# Recognizing a Nonpolar Patch with an Acidic Rim

An exposed sheet surface poses a double problem for a binder: covering the nonpolar side chains while accommodating the charges beside them. The target here, a carboxypeptidase regulatory-like domain-containing protein from Flavobacteriales, presents valines and isoleucines on strands and adjoining loops, bordered by glutamates. All structures and outcomes described here are computed, not measured.

Target sequence: MPMRFSCFLGLLLLALTSCYKSKPTSLRVEVKTISGSAVSGASVKVKGVPPDNTGNNLLLIDYEEATNGDGIAFFNLDGVYQPGQSGVAIVEVKALKTGLAAEEIVELKEEIDNRVELVLQ

Starting binder: PSLQERYARLLKEVLTRNGKPPREQVEEMRRRGKVSPEQAERYKQLLDRAVGMSDMELFEAYQTNPELREAVDALREFHRQQ

Predicted complex (target, then binder):
């Protein structure tokens, strides 16, 4: 008798392992005026040091993006965390436009879409 | 001051709100039913250690220790409700 049941079980096990992917980590920075209007074209910088869960593999967080027409700067942070790494990263988020600025210290959580609002002043 | 120092000082302000040591604050949380007696004992131990840490130690512990982070966040939530 062929071992077709064994091959099918092996394929099922592979499928289960391939379903265990980490969720993406992202940050959306919304930049507004004090009157509540969205600010496009603002420079947004994100800087920090992620948790060192491995003891010697510090990957610096140092990104810059401009806000879009909705006043949002998007950051894909998948590349800054190792899969399965646990912890939070503390970052400084700064926005600049036309001599106005905002800044905030933000706690980034892994595997979620992190959101922060900055009001230029 | 560095980002690490600034954030650690914010955490220390939470830990000593109104000049009260963390164990006194956690006991009030327990009396108001915000945490169980078992949570309160665990939080007191964690937060008493945290308040004695250097700024860099506290920053690193908050980033990497989920039990400490849970205790700090519970205290923050308690303050927000006051």
């Amino acid at each position: 008798m062929p071992m077709r049941f064994s091959c099918f079980l092996g394929l099922l096990l592979l499928a289960l392992t391939s379903c265990y992917k980490s969720k993406p980590t992202s940050l959306r920075v919304e930049v507004k005026t004090i009157s509540g209007s969205a600010v496009s074209g603002a420079s947004v910088k994100v800087k920090g040091v992620p948790p060192d869960n491995t003891g010697n593999n510090l990957l610096l967080i140092d990104y810059e993006e401009a806000t879009n027409g909705d006043g949002i700067a998007f950051f894909n942070l998948d590349g800054v965390y190792q899969p399965g790494q646990s912890g939070v990263a503390i970052v400084e988020v700064k926005a600049l436009k036309t001599g106005l600025a905002a800044e905030e210290i933000v706690e980034l959580k892994e595997e979620i879409d992190n959101r922060v609002e900055l009001v230029l002043q | 001051p560095s980002l690490q120092e600034r954030y650690a000082r914010l955490l220390k302000e939470v830990l000593t709100r109104n000049g009260k040591p963390p164990r006194e604050q956690v006991e009030e949380m327990r009396r108001r039913g915000k945490v169980s007696p078992e949570q309160a004992e665990r939080y007191k131990q964690l937060l008493d250690r945290a308040v004695g840490m250097s700024d860099m130690e506290l920053f690193e512990a908050y980033q990497t220790n989920p039990e400490l982070r849970e205790a700090v966040d519970a205290l923050r939530e308690f303050h927000r409700q006051q």

The binder is a helical miniprotein of 82 residues. Its helix 1 lies against target I90, V91 and I105, while helices 4 and 5 approach target V88 and E107. Each mutant makes one swap in the incumbent, the best design so far, and is compared with it.

## 1. Arginine at position 3

The swap is L to R at position 3, in helix 1, where leucine rests on target I90, V91 and I105. Checked in silico, it looks like a large downgrade. No reliable binding pose emerges, probably because a long, charged side chain suits this nonpolar spot poorly. The starting design stays.

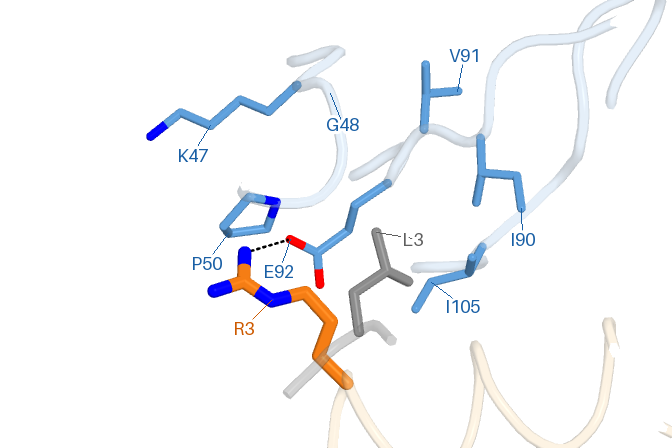
L to R at position 3 near target I90, V91 and I105, with the old side chain gray, the new one orange and target residues blue. In every panel, a dashed line is a polar contact in that particular model; the description keeps to bonds found in a majority of the models.

## 2. Lysine at position 10

Binder L10, also in helix 1, only grazes target I105. Swapping L to K at position 10 is predicted to be strongly favorable for binding. Lysine likewise grazes I105, while binder Q4 and F59 gain packing against target V49. The local contacts do not explain the gain, though a positive charge may suit nearby target E104. This mutant becomes the incumbent.

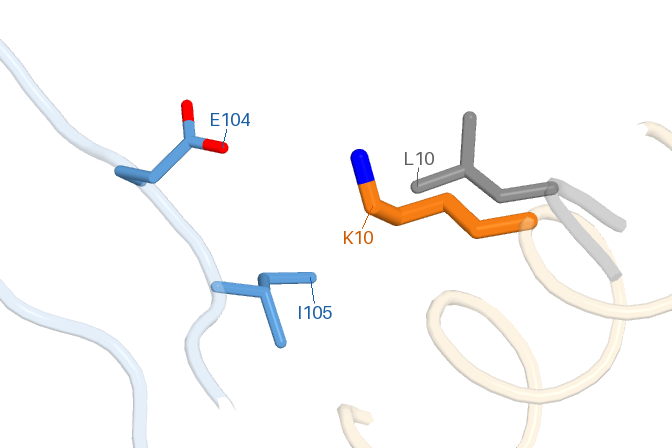
L to K at position 10, with target E104 and I105.

## 3. Tyrosine at position 59

In helix 4, binder F59 lies against target V49 and I90. F to Y at position 59 greatly weakens predicted affinity. Tyrosine keeps only I90, binder Q4 loses its V49 packing, and binder Q63 loses a hydrogen bond to the target V88 backbone. The added hydroxyl may be hard to accommodate here. F59 stays.

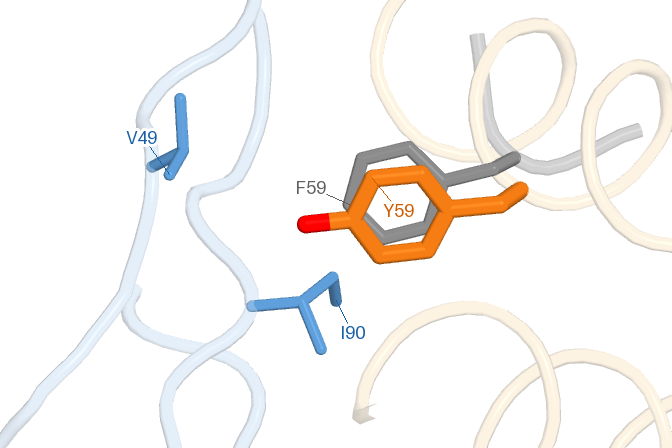
F to Y at position 59, with target V49 and I90.

## 4. Tryptophan at position 7

Binder Y7, in helix 1, covers target I90 and I105. With Y to W at position 7 in place, the binder is expected to bind worse. Tryptophan keeps both partners, and binder K10 gains a salt bridge to target E104, so the contacts leave the decline unexplained. Y7 stays.

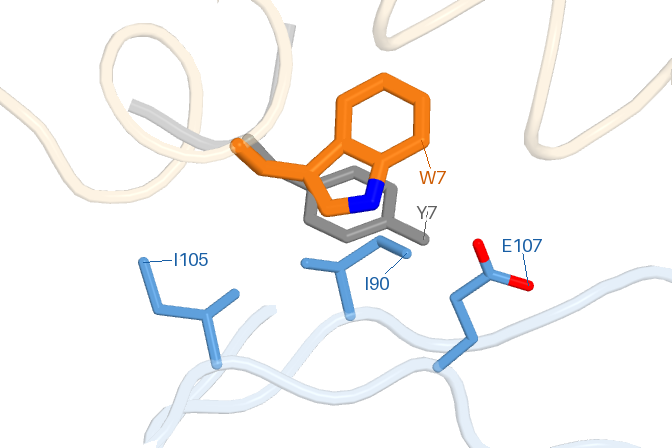
Y to W at position 7, with target I90, I105 and E107.

## 5. Asparagine at position 63

Binder Q63, in helix 4, touches target P51, V88 and I90 and hydrogen-bonds to the backbone of V49 and V88. After Q to N at position 63, modelled affinity falls far below the incumbent's. The binder cannot be placed with confidence. Asparagine keeps the amide but is a methylene shorter, suggesting that reach matters. The swap is dropped.

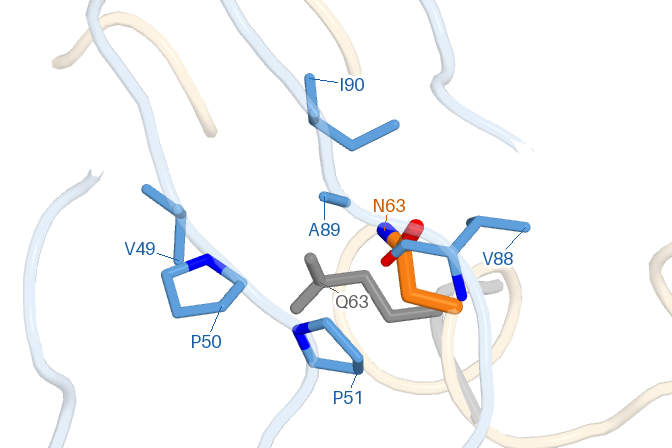
Q to N at position 63, laid onto the incumbent's pose, with target V49, P51, V88 and I90.

## 6. Serine at position 69

Binder R69, in helix 5, leans on target V88. For S in its place, R to S at position 69, the computed verdict is strongly unfavorable. No dependable pose is found. Arginine's long stem can serve as a packing surface, which serine is presumably too short to supply. R69 stays.

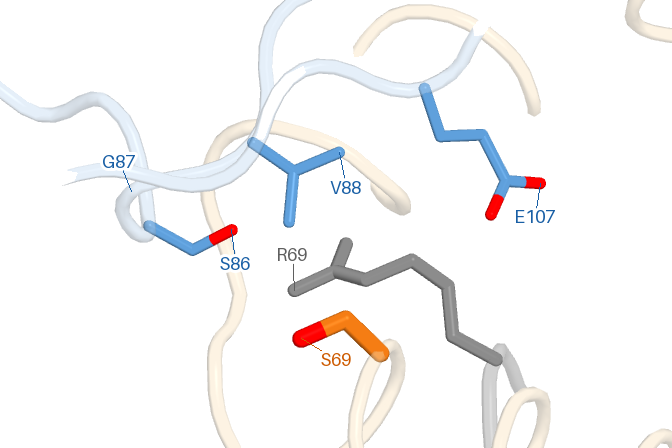
R to S at position 69, with target G87, V88 and E107.

## 7. Glutamate at position 76

Further along helix 5, binder R76 forms a salt bridge with target E107. Tested computationally, R to E at position 76 looks like a major step down. The complex becomes uncertain, plausibly because an attractive pair gives way to neighbouring negative charges. R76 stays.

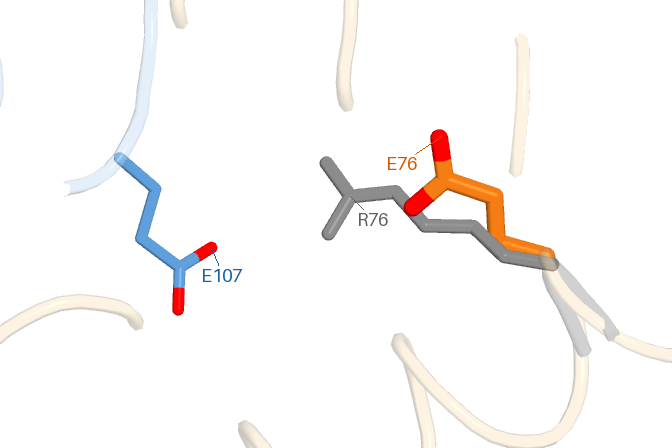
R to E at position 76, laid onto the incumbent's pose, with target E107.

## 8. Asparagine at position 4

Binder Q4, in helix 1, sits against target V49. Q to N at position 4 is predicted to be highly unfavorable for binding. Asparagine only brushes V49, although binder Y7 gains contact with target E107. The shorter amide seems unable to cover the valine. Q4 stays.

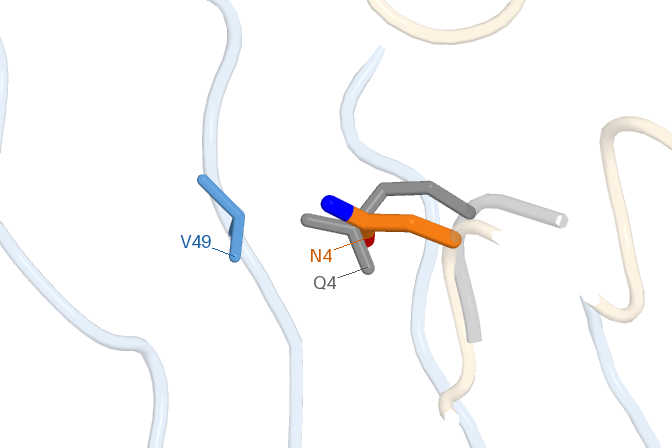
Q to N at position 4, with target V49.

## 9. Isoleucine at position 4

Q to I at position 4 offers target V49 a hydrocarbon neighbour in place of glutamine. The swap weakens predicted affinity. Isoleucine holds V49, and binder L3 gains target G48 and V49. In helix 4, however, Y62 loses target V88, and Q63 loses target P51 and its hydrogen bond to V49. A closer fit on one helix may unsettle the other. Q4 again stays.

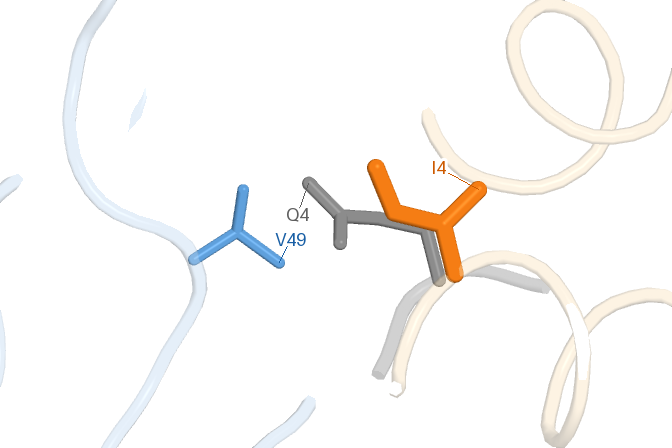
Q to I at position 4, with target V49.

## 10. Serine at position 3

L to S at position 3 puts a small polar group where leucine meets target I90, V91 and I105. With it in place, the binder is expected to bind far worse. It has no well-defined pose, and serine probably leaves the nonpolar patch uncovered. L3 stays.

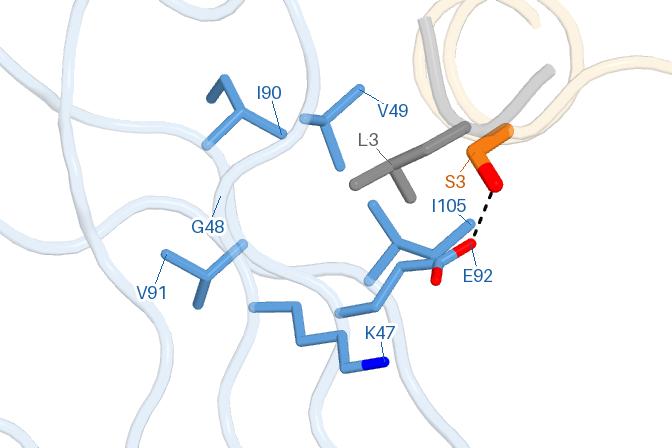
L to S at position 3, with target I90, V91 and I105.

## 11. Tyrosine at position 3

L to Y at position 3 brings an aromatic ring to the same target cluster of I90, V91 and I105. Computed affinity is greatly diminished relative to the incumbent. Again no pose is trustworthy. Together with arginine and serine, this suggests a preference for a medium-sized aliphatic group. Leucine is kept.

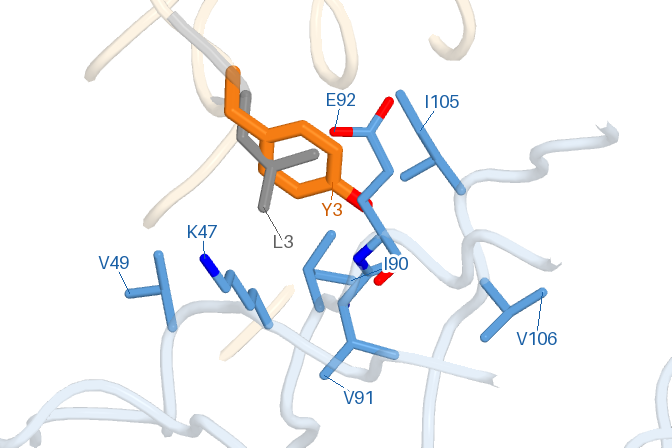
L to Y at position 3, laid onto the incumbent's pose, with target I90, V91 and I105.

## 12. Methionine at position 63

Q to M at position 63 replaces the glutamine that touches target P51, V88 and I90 and hydrogen-bonds to the target backbone. The predicted verdict is strongly favorable. Methionine lies against V88 and I90, giving up P51 and the hydrogen bonds. Binder K10 settles onto target I105, while binder Y62 leaves V88. A flexible, nonpolar chain probably preserves glutamine's reach without the cost of stripping water from an amide. The new incumbent carries K10 and M63.

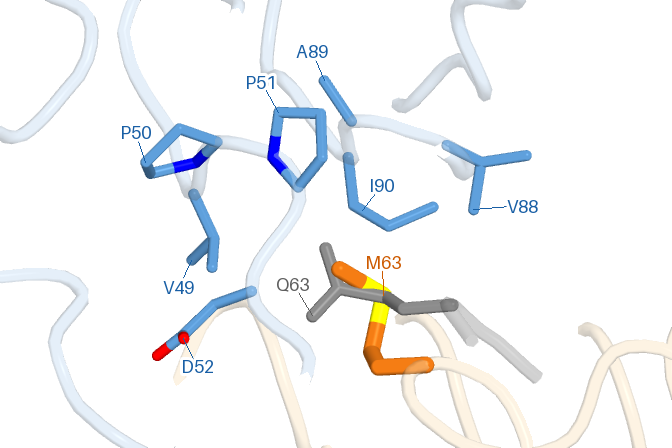
Q to M at position 63, with target V49, P51, V88 and I90.

## 13. Glycine at position 6

Binder R6, in helix 1, forms a salt bridge with target E92 and rests on I105. In silico, R to G at position 6 looks like a severe downgrade. No convincing pose remains. Glycine removes the side chain behind both interactions and may also loosen the helix. R6 stays.

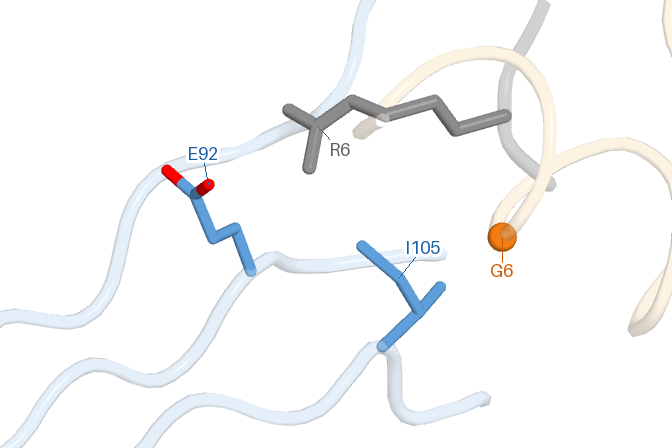
R to G at position 6, with target E92 and I105.

## 14. Histidine at position 69

R to H at position 69 exchanges the arginine lying on target V88 for a compact ring. The swap is computed to be very unfavorable for binding. Histidine hydrogen-bonds to target E107 instead of covering V88, and binder F59 loses target V49. The new bond apparently cannot repay the lost packing and charge. R69 stays.

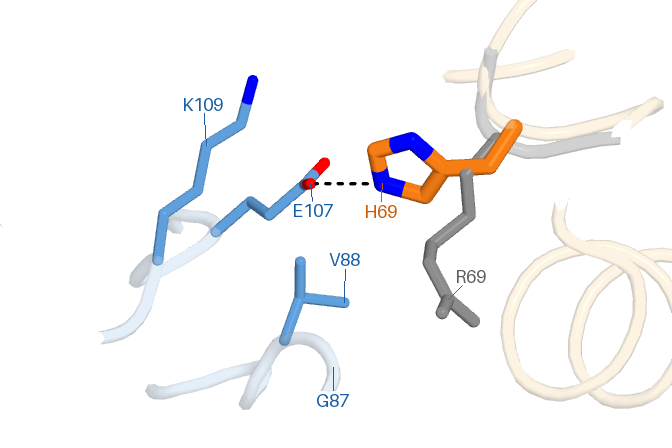
R to H at position 69, with target V88, E107 and K109.

## 15. Arginine at position 10

In the present incumbent, K10 forms a salt bridge with target E104 and lies against I105. K to R at position 10 leaves predicted affinity about as it is. Arginine reproduces both contacts, suggesting that either long, positive side chain serves. The incumbent keeps K10.

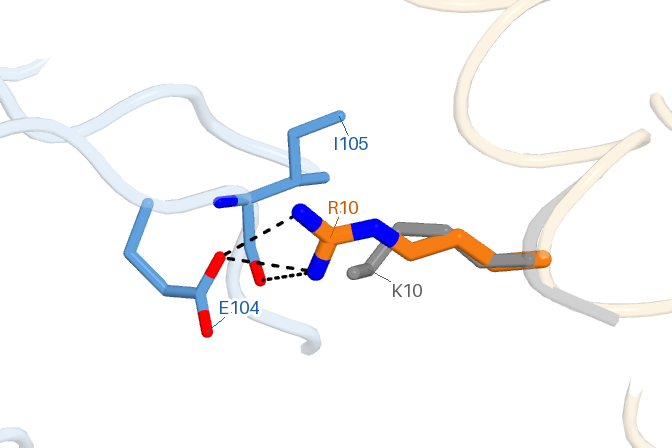
K to R at position 10, with target E104 and I105.

## 16. Tyrosine at position 59, alongside M63

F to Y at position 59 recurs, now with binder M63 nearby and phenylalanine still touching target V49 and I90. With this swap, the binder is expected to bind much worse. Tyrosine again keeps only I90, and binder Q4 again loses V49. The repetition suggests that the hydroxyl is unwelcome with either neighbour at position 63. F59 stays.

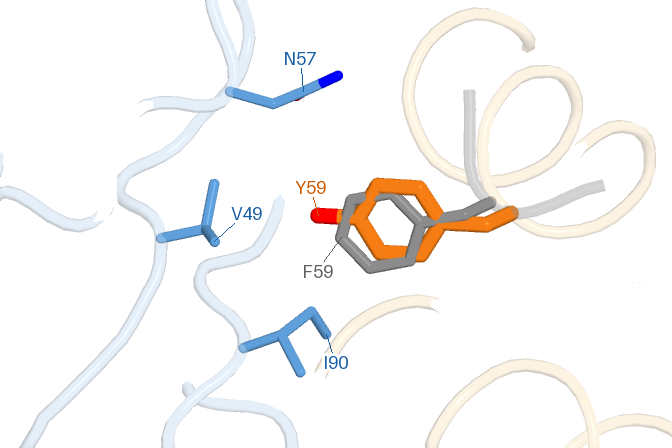
F to Y at position 59, with target V49, N57 and I90.

## 17. Leucine at position 69

R to L at position 69 makes the side chain facing target V88 purely nonpolar. Modelled affinity drops below the incumbent's. Leucine retains the V88 contact, so packing alone seems insufficient. Arginine's length, or its charge near target E107, may also contribute. R69 stays.

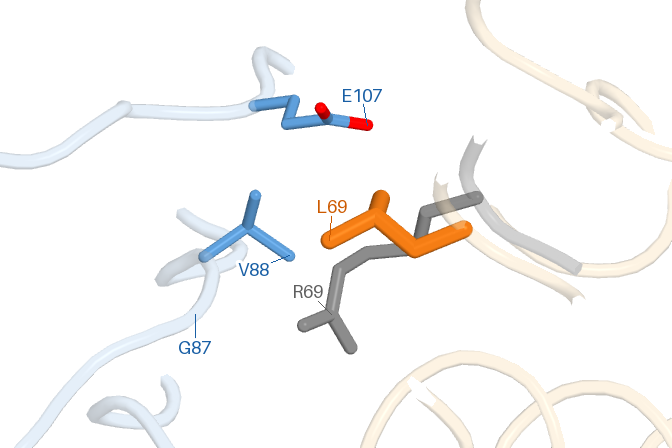
R to L at position 69, with target G87, V88 and E107.

## 18. Leucine at position 63

Binder M63 fits against target V88 and I90. For M to L at position 63, the computed verdict is unfavorable. Leucine merely skims those residues, along with target V49, P50 and D52. Like asparagine, it is shorter and branches earlier, and so probably cannot reach as well. M63 stays.

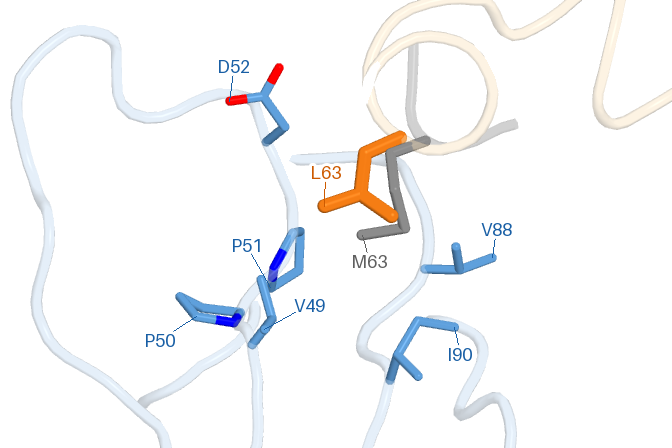
M to L at position 63, with target V49, P50, D52, V88 and I90.

## 19. Isoleucine at position 10

K to I at position 10 replaces the lysine that pairs with target E104 and touches I105. Checked by computation, it looks like a large downgrade. The binder has no reliable placement. Isoleucine, like the original leucine, cannot form a salt bridge, which supports a role for positive charge here. K10 stays.

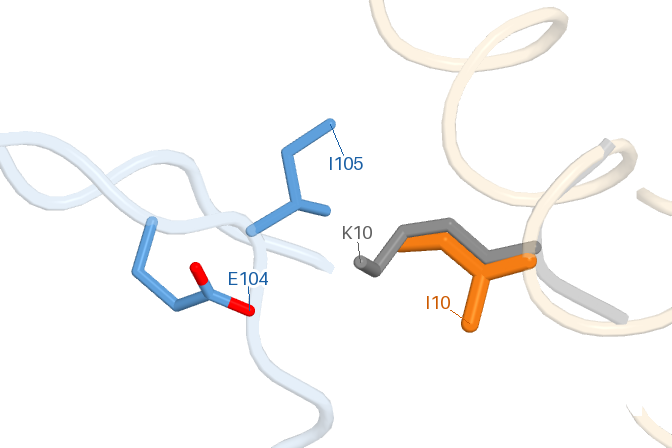
K to I at position 10, laid onto the incumbent's pose, with target E104 and I105.

## The resulting design

The best design overall is mutant 12, which carries L to K at position 10 and Q to M at position 63. It is predicted to bind far better than the start, and its interface is modelled with confidence.

Final binder: PSLQERYARKLKEVLTRNGKPPREQVEEMRRRGKVSPEQAERYKQLLDRAVGMSDMELFEAYMTNPELREAVDALREFHRQQ

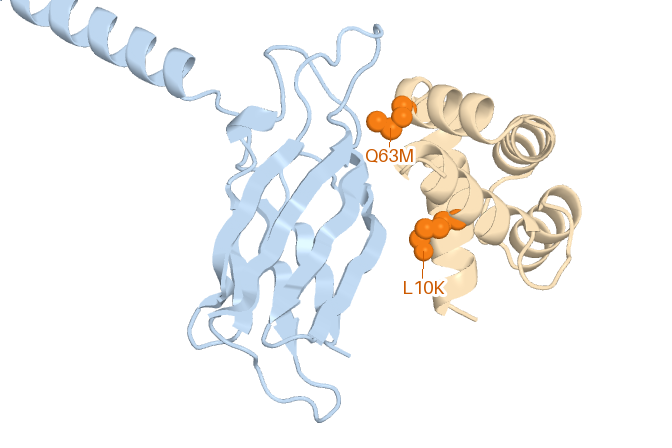
The final complex, with the target pale blue, the binder pale orange and the changed side chains, K10 and M63, as orange spheres.

## What this target wants from a binder

The predictions favor closely fitted cover for the nonpolar patch. Binder L3 supplies a medium aliphatic group over target I90, V91 and I105, and binder Y7 adds a ring over I90 and I105. Binder F59 sets a plain phenyl ring against target V49 and I90, with binder Q4 also reaching V49. At position 63, a long, unbranched, nonpolar chain is favored over target V88 and I90, even at the expense of hydrogen bonds.

Around the rim, they favor long, positive side chains. Binder R6 pairs with target E92, lysine or arginine at position 10 with target E104, and binder R76 with target E107. The stems of such residues also pack, at positions 6 and 10 against target I105 and at position 69 against target V88.

The predictions argue against removing or reversing those charges, shortening the side chains at positions 4 and 63, enlarging the ring at 7, adding a hydroxyl at 59, or placing a charged, small polar or aromatic residue at 3. Even conservative swaps can carry a large predicted cost on this surface, where length and shape appear to count as much as chemical class.